Scientist: The target is Alba, an archaeal DNA/RNA-binding protein, with this sequence: MAEESQVMIGKKPVMNYVVACLTAFNSGAKRVVVKARGRSISRAVDVVELLRRAFLKDLNIEKIEIGTQEMSSPDRPKTNVSTIEISLTKKE

The starting binder is a nanobody, numbered sequentially along its chain: EVKLVESGGGLVQPGGSLRLSCAASGSISSIVEIGWYRQTPGKQRDLVADITFLGIIHYGDSVKGRFTISRDNTKNTVYLQMNSLKPEDTAVYYCYGFSKYLRDYWGQGTQVTVSS

Modelled complex:
Amino acid sequence: MAEESQVMIGKKPVMNYVVACLTAFNSGAKRVVVKARGRSISRAVDVVELLRRAFLKDLNIEKIEIGTQEMSSPDRPKTNVSTIEISLTKKE
Amino acid sequence: EVKLVESGGGLVQPGGSLRLSCAASGSISSIVEIGWYRQTPGKQRDLVADITFLGIIHYGDSVKGRFTISRDNTKNTVYLQMNSLKPEDTAVYYCYGFSKYLRDYWGQGTQVTVSS
């Protein structure tokens, strides 16, 4: 049984990610890590705030980590993208 | 914009019942949670009950077992059935809505008074 589950925030509706986090906790995850890059960072915060305020009122924000990721592709120059990782647990 | 209008408050004897209604209008498809808070003079608003669009319900500890929240999606209305009322339940009851855009909406409140 996984102690930690990860949810990568992309372009889908914010509520899809809220449900993904709920499903992970309901399946037994002890920690859910919400991850996002660049423009998805604000959406990650939205997901966590919706979870905390409406769906899981006993949610604990254990840790917030920010960083930079270097990205490159064959057709584009190297770029740096901001990152966030928000670690979530339930209060006991 | 979302507009919340409460009704059903009033004076009731201890042990009695009341049913509060909250009619929601406007851009209500954005609402992910709707429910009830109450406030007595000099105190902060306390959660009474709420229901999410996923059907998850939360009750305040002091009302659990006595109050029931329900929703009629055909009327965009949320109800609070209050049974076994006590003088301690006397308060202004506010309808509360919370949107997927992280916005709070409050009604104007309705007075509930429980006294003999």

Where does it sit?

Colleague: On a mostly helical surface, where Alba's hydrophobic Met15, Leu50, Ala54 and Phe55 lie alongside its charged Asp46, Glu49 and Arg53, with Lys57 in a loop. However plausible, all the structures and binding effects here are computed, not measured.

Scientist: In the binder's CDR2, His58 rests against Alba's Lys57. With histidine 58 to methionine, is predicted binding stronger or weaker?

Colleague: Much weaker. The mutant has no reliable placement on Alba. Methionine is flexible and nonpolar, so the position may need a compact, polar side chain.

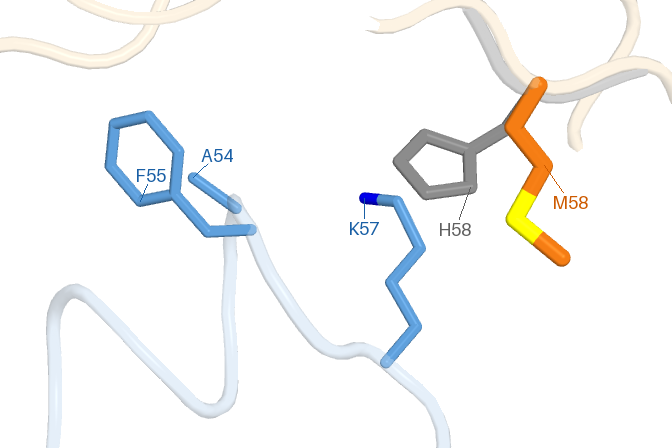
Histidine 58 to methionine, overlaid on the earlier pose, with the old side chain gray, the new one orange and Alba's Ala54, Phe55 and Lys57 blue. Only one of the repeated predictions is pictured each time, with dashes for its possible hydrogen bonds; only those that persist from model to model count as bonds in the text.

Scientist: The binder's Ile56 touches Alba's Phe55. Does isoleucine 56 to tyrosine make a better predicted binder?

Colleague: No, it's about the same, so isoleucine stays. Tyrosine keeps that contact, reaches Alba's Leu22 and hydrogen-bonds to its Asn26, but the binder's Val32 loses Phe55. The gains and the loss may cancel.

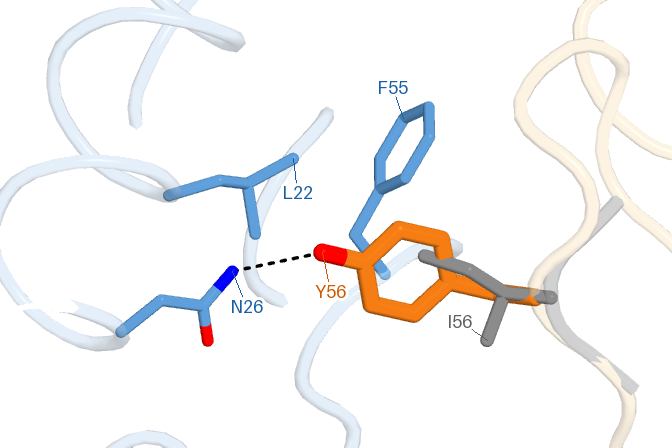
Isoleucine 56 to tyrosine, beside Alba's Leu22, Asn26 and Phe55.

Scientist: Back at the histidine against Alba's Lys57, is modelled binding impaired by histidine 58 to tyrosine?

Colleague: Yes, severely, and no convincing bound arrangement emerges. An aromatic ring alone is apparently not enough, and tyrosine's may be too bulky here.

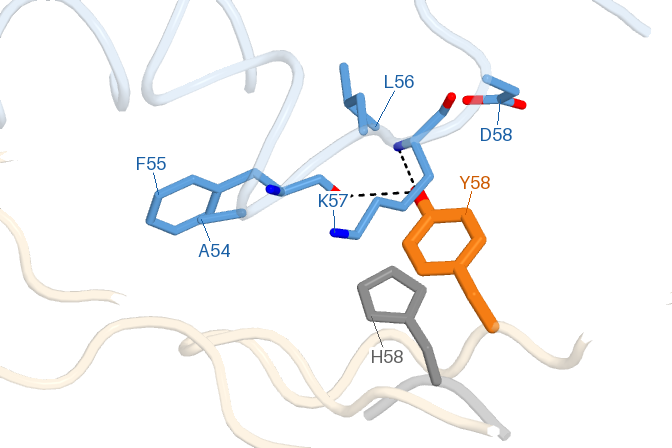
Histidine 58 to tyrosine, with Alba's Ala54 through Asp58.

Scientist: The binder's Leu54, also in CDR2, leans on Alba's Phe55. Is binding expected to be stronger or weaker with leucine 54 to valine?

Colleague: Weaker, and the binder's position becomes uncertain. Valine is hydrophobic too, but perhaps too short to reach the ring well. The starting design remains our baseline.

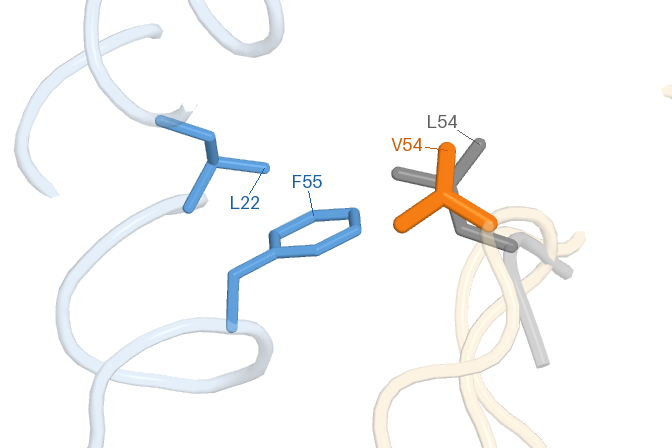
Leucine 54 to valine, near Alba's Leu22 and Phe55.

Scientist: In CDR3, Lys100 only grazes Alba's Leu50. Does lysine 100 to isoleucine improve predicted binding?

Colleague: Yes, it does, and this mutant becomes the baseline. Ile100 settles against Alba's Val14 and Met15. That greasy patch probably suits a nonpolar side chain better than a charge with no partner.

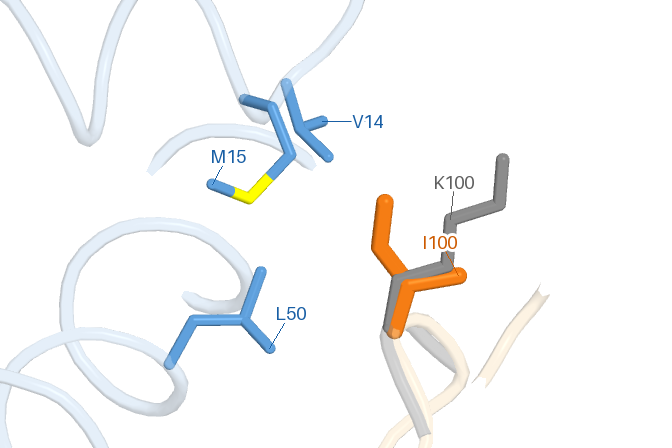
Lysine 100 to isoleucine, with Alba's Val14, Met15 and Leu50.

Scientist: Asp50 in CDR2 forms a salt bridge with Alba's Lys57. Is computed binding impaired by aspartate 50 to glutamine?

Colleague: Yes, impaired, so aspartate stays. Neutral glutamine hardly meets the lysine, and the lost charge pairing is the likely cost.

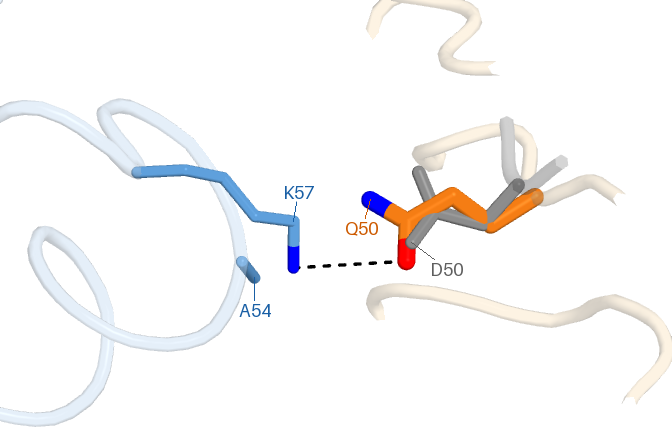
Aspartate 50 to glutamine, beside Alba's Ala54 and Lys57.

Scientist: Phe98 in CDR3 lies against Alba's Arg53 and Ala54. Which word fits the prediction for phenylalanine 98 to leucine: stronger or weaker?

Colleague: Neither; about equal, and the baseline stands. Leucine keeps Arg53 but loses Ala54, while the binder's Tyr96 gains a hydrogen bond to that arginine, which may compensate.

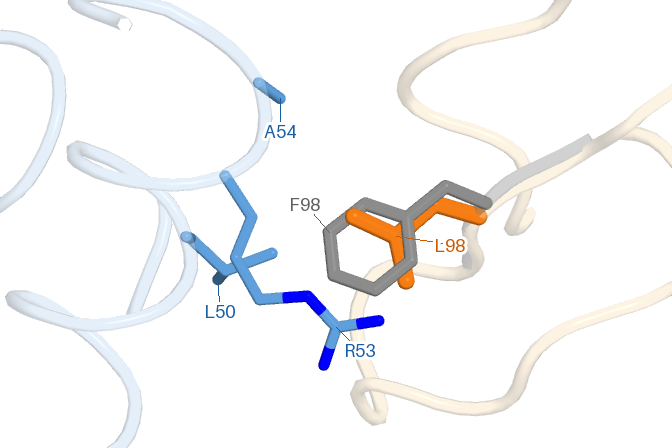
Phenylalanine 98 to leucine, with Alba's Leu50, Arg53 and Ala54.

Scientist: The binder's Ile100 now contacts Alba's Val14 and Met15. Does isoleucine 100 to leucine make it a better binder?

Colleague: No, it's predicted to be much the same, so isoleucine stays. Leucine gives up both contacts and just brushes Alba's Leu50. The earlier gain may therefore owe more to replacing lysine with something nonpolar than to those particular contacts.

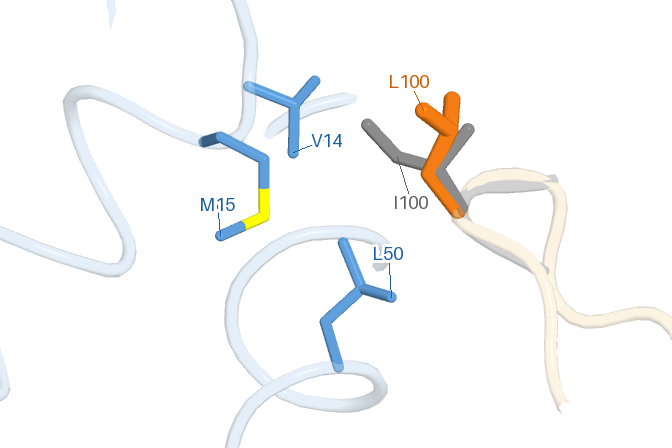
Isoleucine 100 to leucine, near Alba's Val14, Met15 and Leu50.

Scientist: Is predicted binding impaired by leucine 54 to arginine, where the binder's leucine meets Alba's Phe55?

Colleague: Yes, greatly, with no dependable docking. A long, charged side chain is presumably costly to bury against this hydrophobic surface.

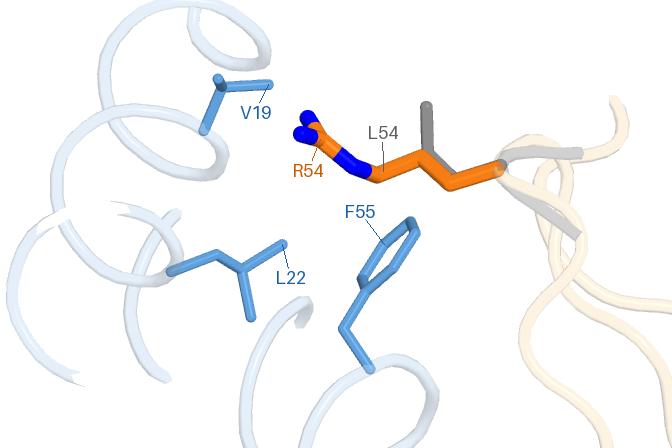
Leucine 54 to arginine, overlaid on the earlier pose beside Alba's Val19, Leu22 and Phe55.

Scientist: Thr52 in CDR2 also touches Alba's Phe55. For threonine 52 to glycine, is modelled binding stronger or weaker?

Colleague: Far weaker, and the mutant can't be placed with confidence. Glycine removes the side chain and frees the backbone, so both packing and loop shape may suffer.

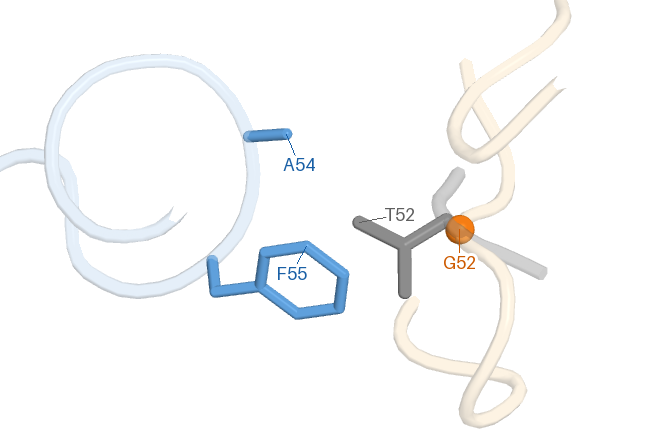
Threonine 52 to glycine, with Alba's Ala54 and Phe55.

Scientist: Leu102 in CDR3 sits against Alba's Asp46, Glu49 and Leu50. Does leucine 102 to lysine make a better predicted binder?

Colleague: No, a far worse one, without a trustworthy bound structure. Nearby acids don't guarantee a useful salt bridge. Leucine's fit against Alba's Leu50 and the carbon portions of those acids probably matters more.

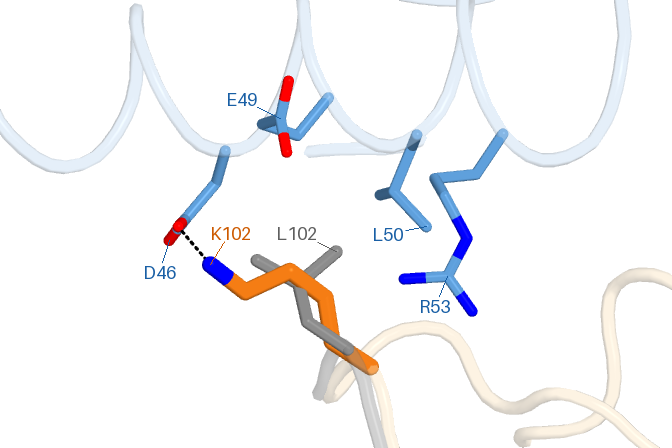
Leucine 102 to lysine, among Alba's Asp46, Glu49, Leu50 and Arg53.

Scientist: Glu33 in CDR1 touches Alba's Ala54 and makes a salt bridge with its Lys57. Is binding expected to be impaired by glutamate 33 to leucine?

Colleague: Not at all; it's predicted to be enhanced, and the substitution joins Ile100 in the baseline. Leucine keeps the Ala54 contact without the bridge. Since the binder's Asp50 also pairs with that lysine, a second acid may be worth less than nonpolar cover for the alanine.

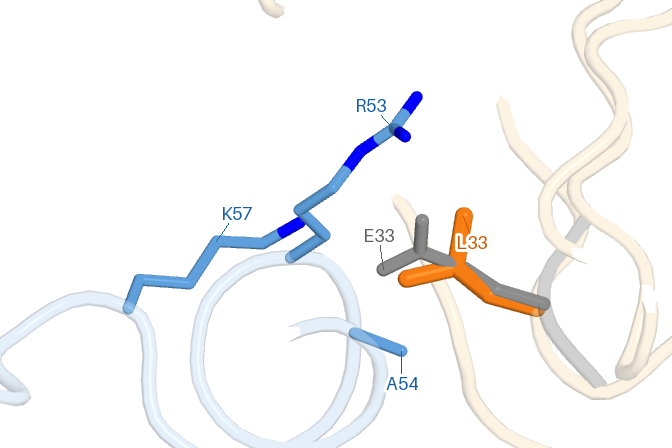
Glutamate 33 to leucine, beside Alba's Arg53, Ala54 and Lys57.

Scientist: In this baseline, the binder's Phe98 still contacts Alba's Arg53 and Ala54. Is computed binding stronger or weaker with phenylalanine 98 to leucine now?

Colleague: Again about equal, so phenylalanine stays. Leucine holds only Arg53, and the binder's Tyr96 again hydrogen-bonds to it, while the binder's Ile100 loses Alba's Val14. The ring seems replaceable, though to no advantage.

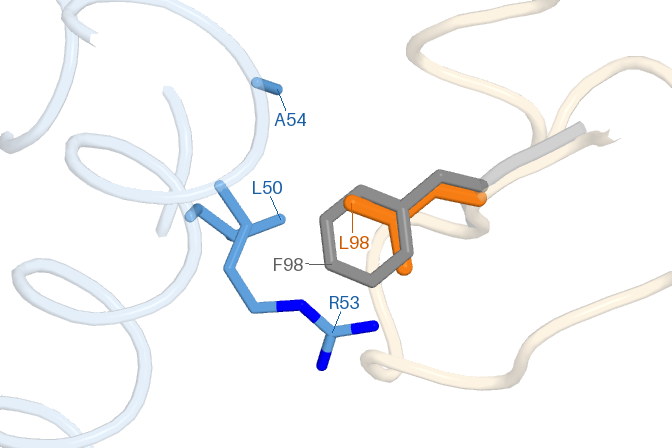
Phenylalanine 98 to leucine, shown with Alba's Leu50, Arg53 and Ala54.

Scientist: Does histidine 58 to asparagine, at the binder's contact with Alba's Lys57, improve predicted binding?

Colleague: No, it's essentially unchanged, and histidine is kept. Asparagine maintains the contact. Set beside methionine and tyrosine, it supports the idea that modest size and polarity are what count here.

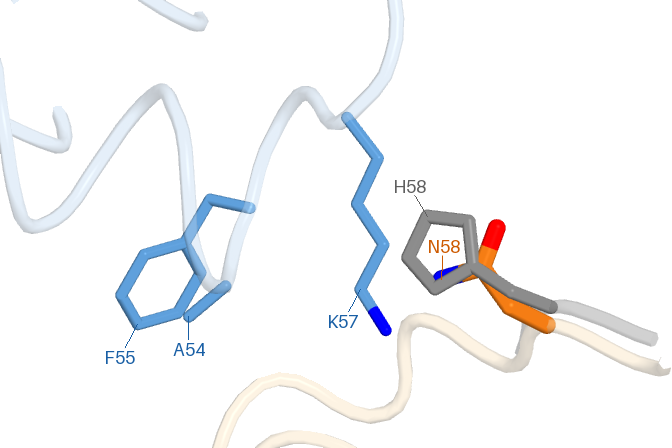
Histidine 58 to asparagine, near Alba's Ala54, Phe55 and Lys57.

Scientist: The binder's Leu54 still rests on Alba's Phe55. Is modelled binding impaired by leucine 54 to proline?

Colleague: Yes, impaired, so leucine stays. Proline itself touches Phe55, but the binder's neighboring Phe53 loses both Met15 and Phe55 on Alba. Proline's constrained backbone probably reshapes the loop.

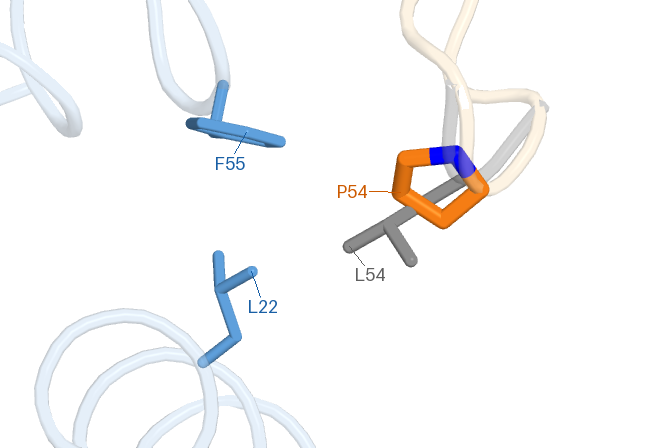
Leucine 54 to proline, with Alba's Leu22 and Phe55.

Scientist: In the baseline, that Phe53 lies against Alba's Met15 and Phe55. Is predicted binding stronger or weaker with phenylalanine 53 to isoleucine?

Colleague: Stronger, and the substitution is kept. Isoleucine retains only Phe55. Alba's Met15 gains contact with the binder's Leu54 and loses it with Ile100. The smaller side chain may let CDR2 sit more snugly, though the contacts alone don't explain the gain.

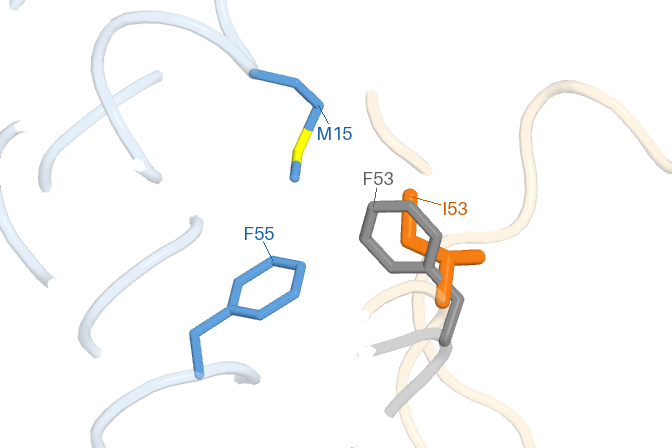
Phenylalanine 53 to isoleucine, beside Alba's Met15 and Phe55.

Scientist: Which design comes out best overall?

Colleague: The one combining lysine 100 to isoleucine, glutamate 33 to leucine and phenylalanine 53 to isoleucine. It is predicted to bind far better than the start, with a confidently modelled interface. Its sequence is: EVKLVESGGGLVQPGGSLRLSCAASGSISSIVLIGWYRQTPGKQRDLVADITILGIIHYGDSVKGRFTISRDNTKNTVYLQMNSLKPEDTAVYYCYGFSIYLRDYWGQGTQVTVSS

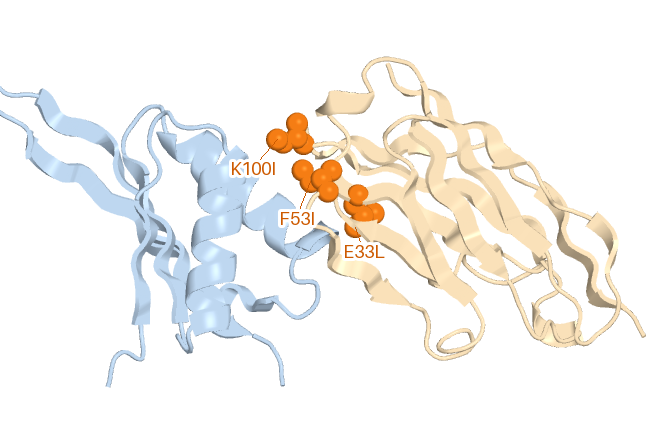
The whole final complex, with Alba pale blue, the binder pale orange and the side chains that differ from the start as orange spheres.

Scientist: So what does Alba want from a binder?

Colleague: The predictions favor hydrophobic packing supported by specific charge pairs. The binder's Val32, Thr52, Ile53 and Leu54 gather around Alba's Phe55, with Leu54 also reaching its Met15 and Val19. Aliphatic side chains also suit binder position 33, over Alba's Ala54, position 100, near its Val14, and position 102, against its Asp46, Glu49 and Leu50. Position 98 accepts phenylalanine or leucine.

The binder's Asp50 pairs with Alba's Lys57 and appears worth keeping, as does a compact polar neighbor for that lysine, histidine or asparagine, at position 58. The binder's Asp104 pairs with Alba's Arg53, though no mutant tests its importance.

The predictions argue against positive charge at binder positions 54 and 102, valine or proline at 54, glycine at 52, methionine or tyrosine at 58, and trading the acid at 50 for glutamine.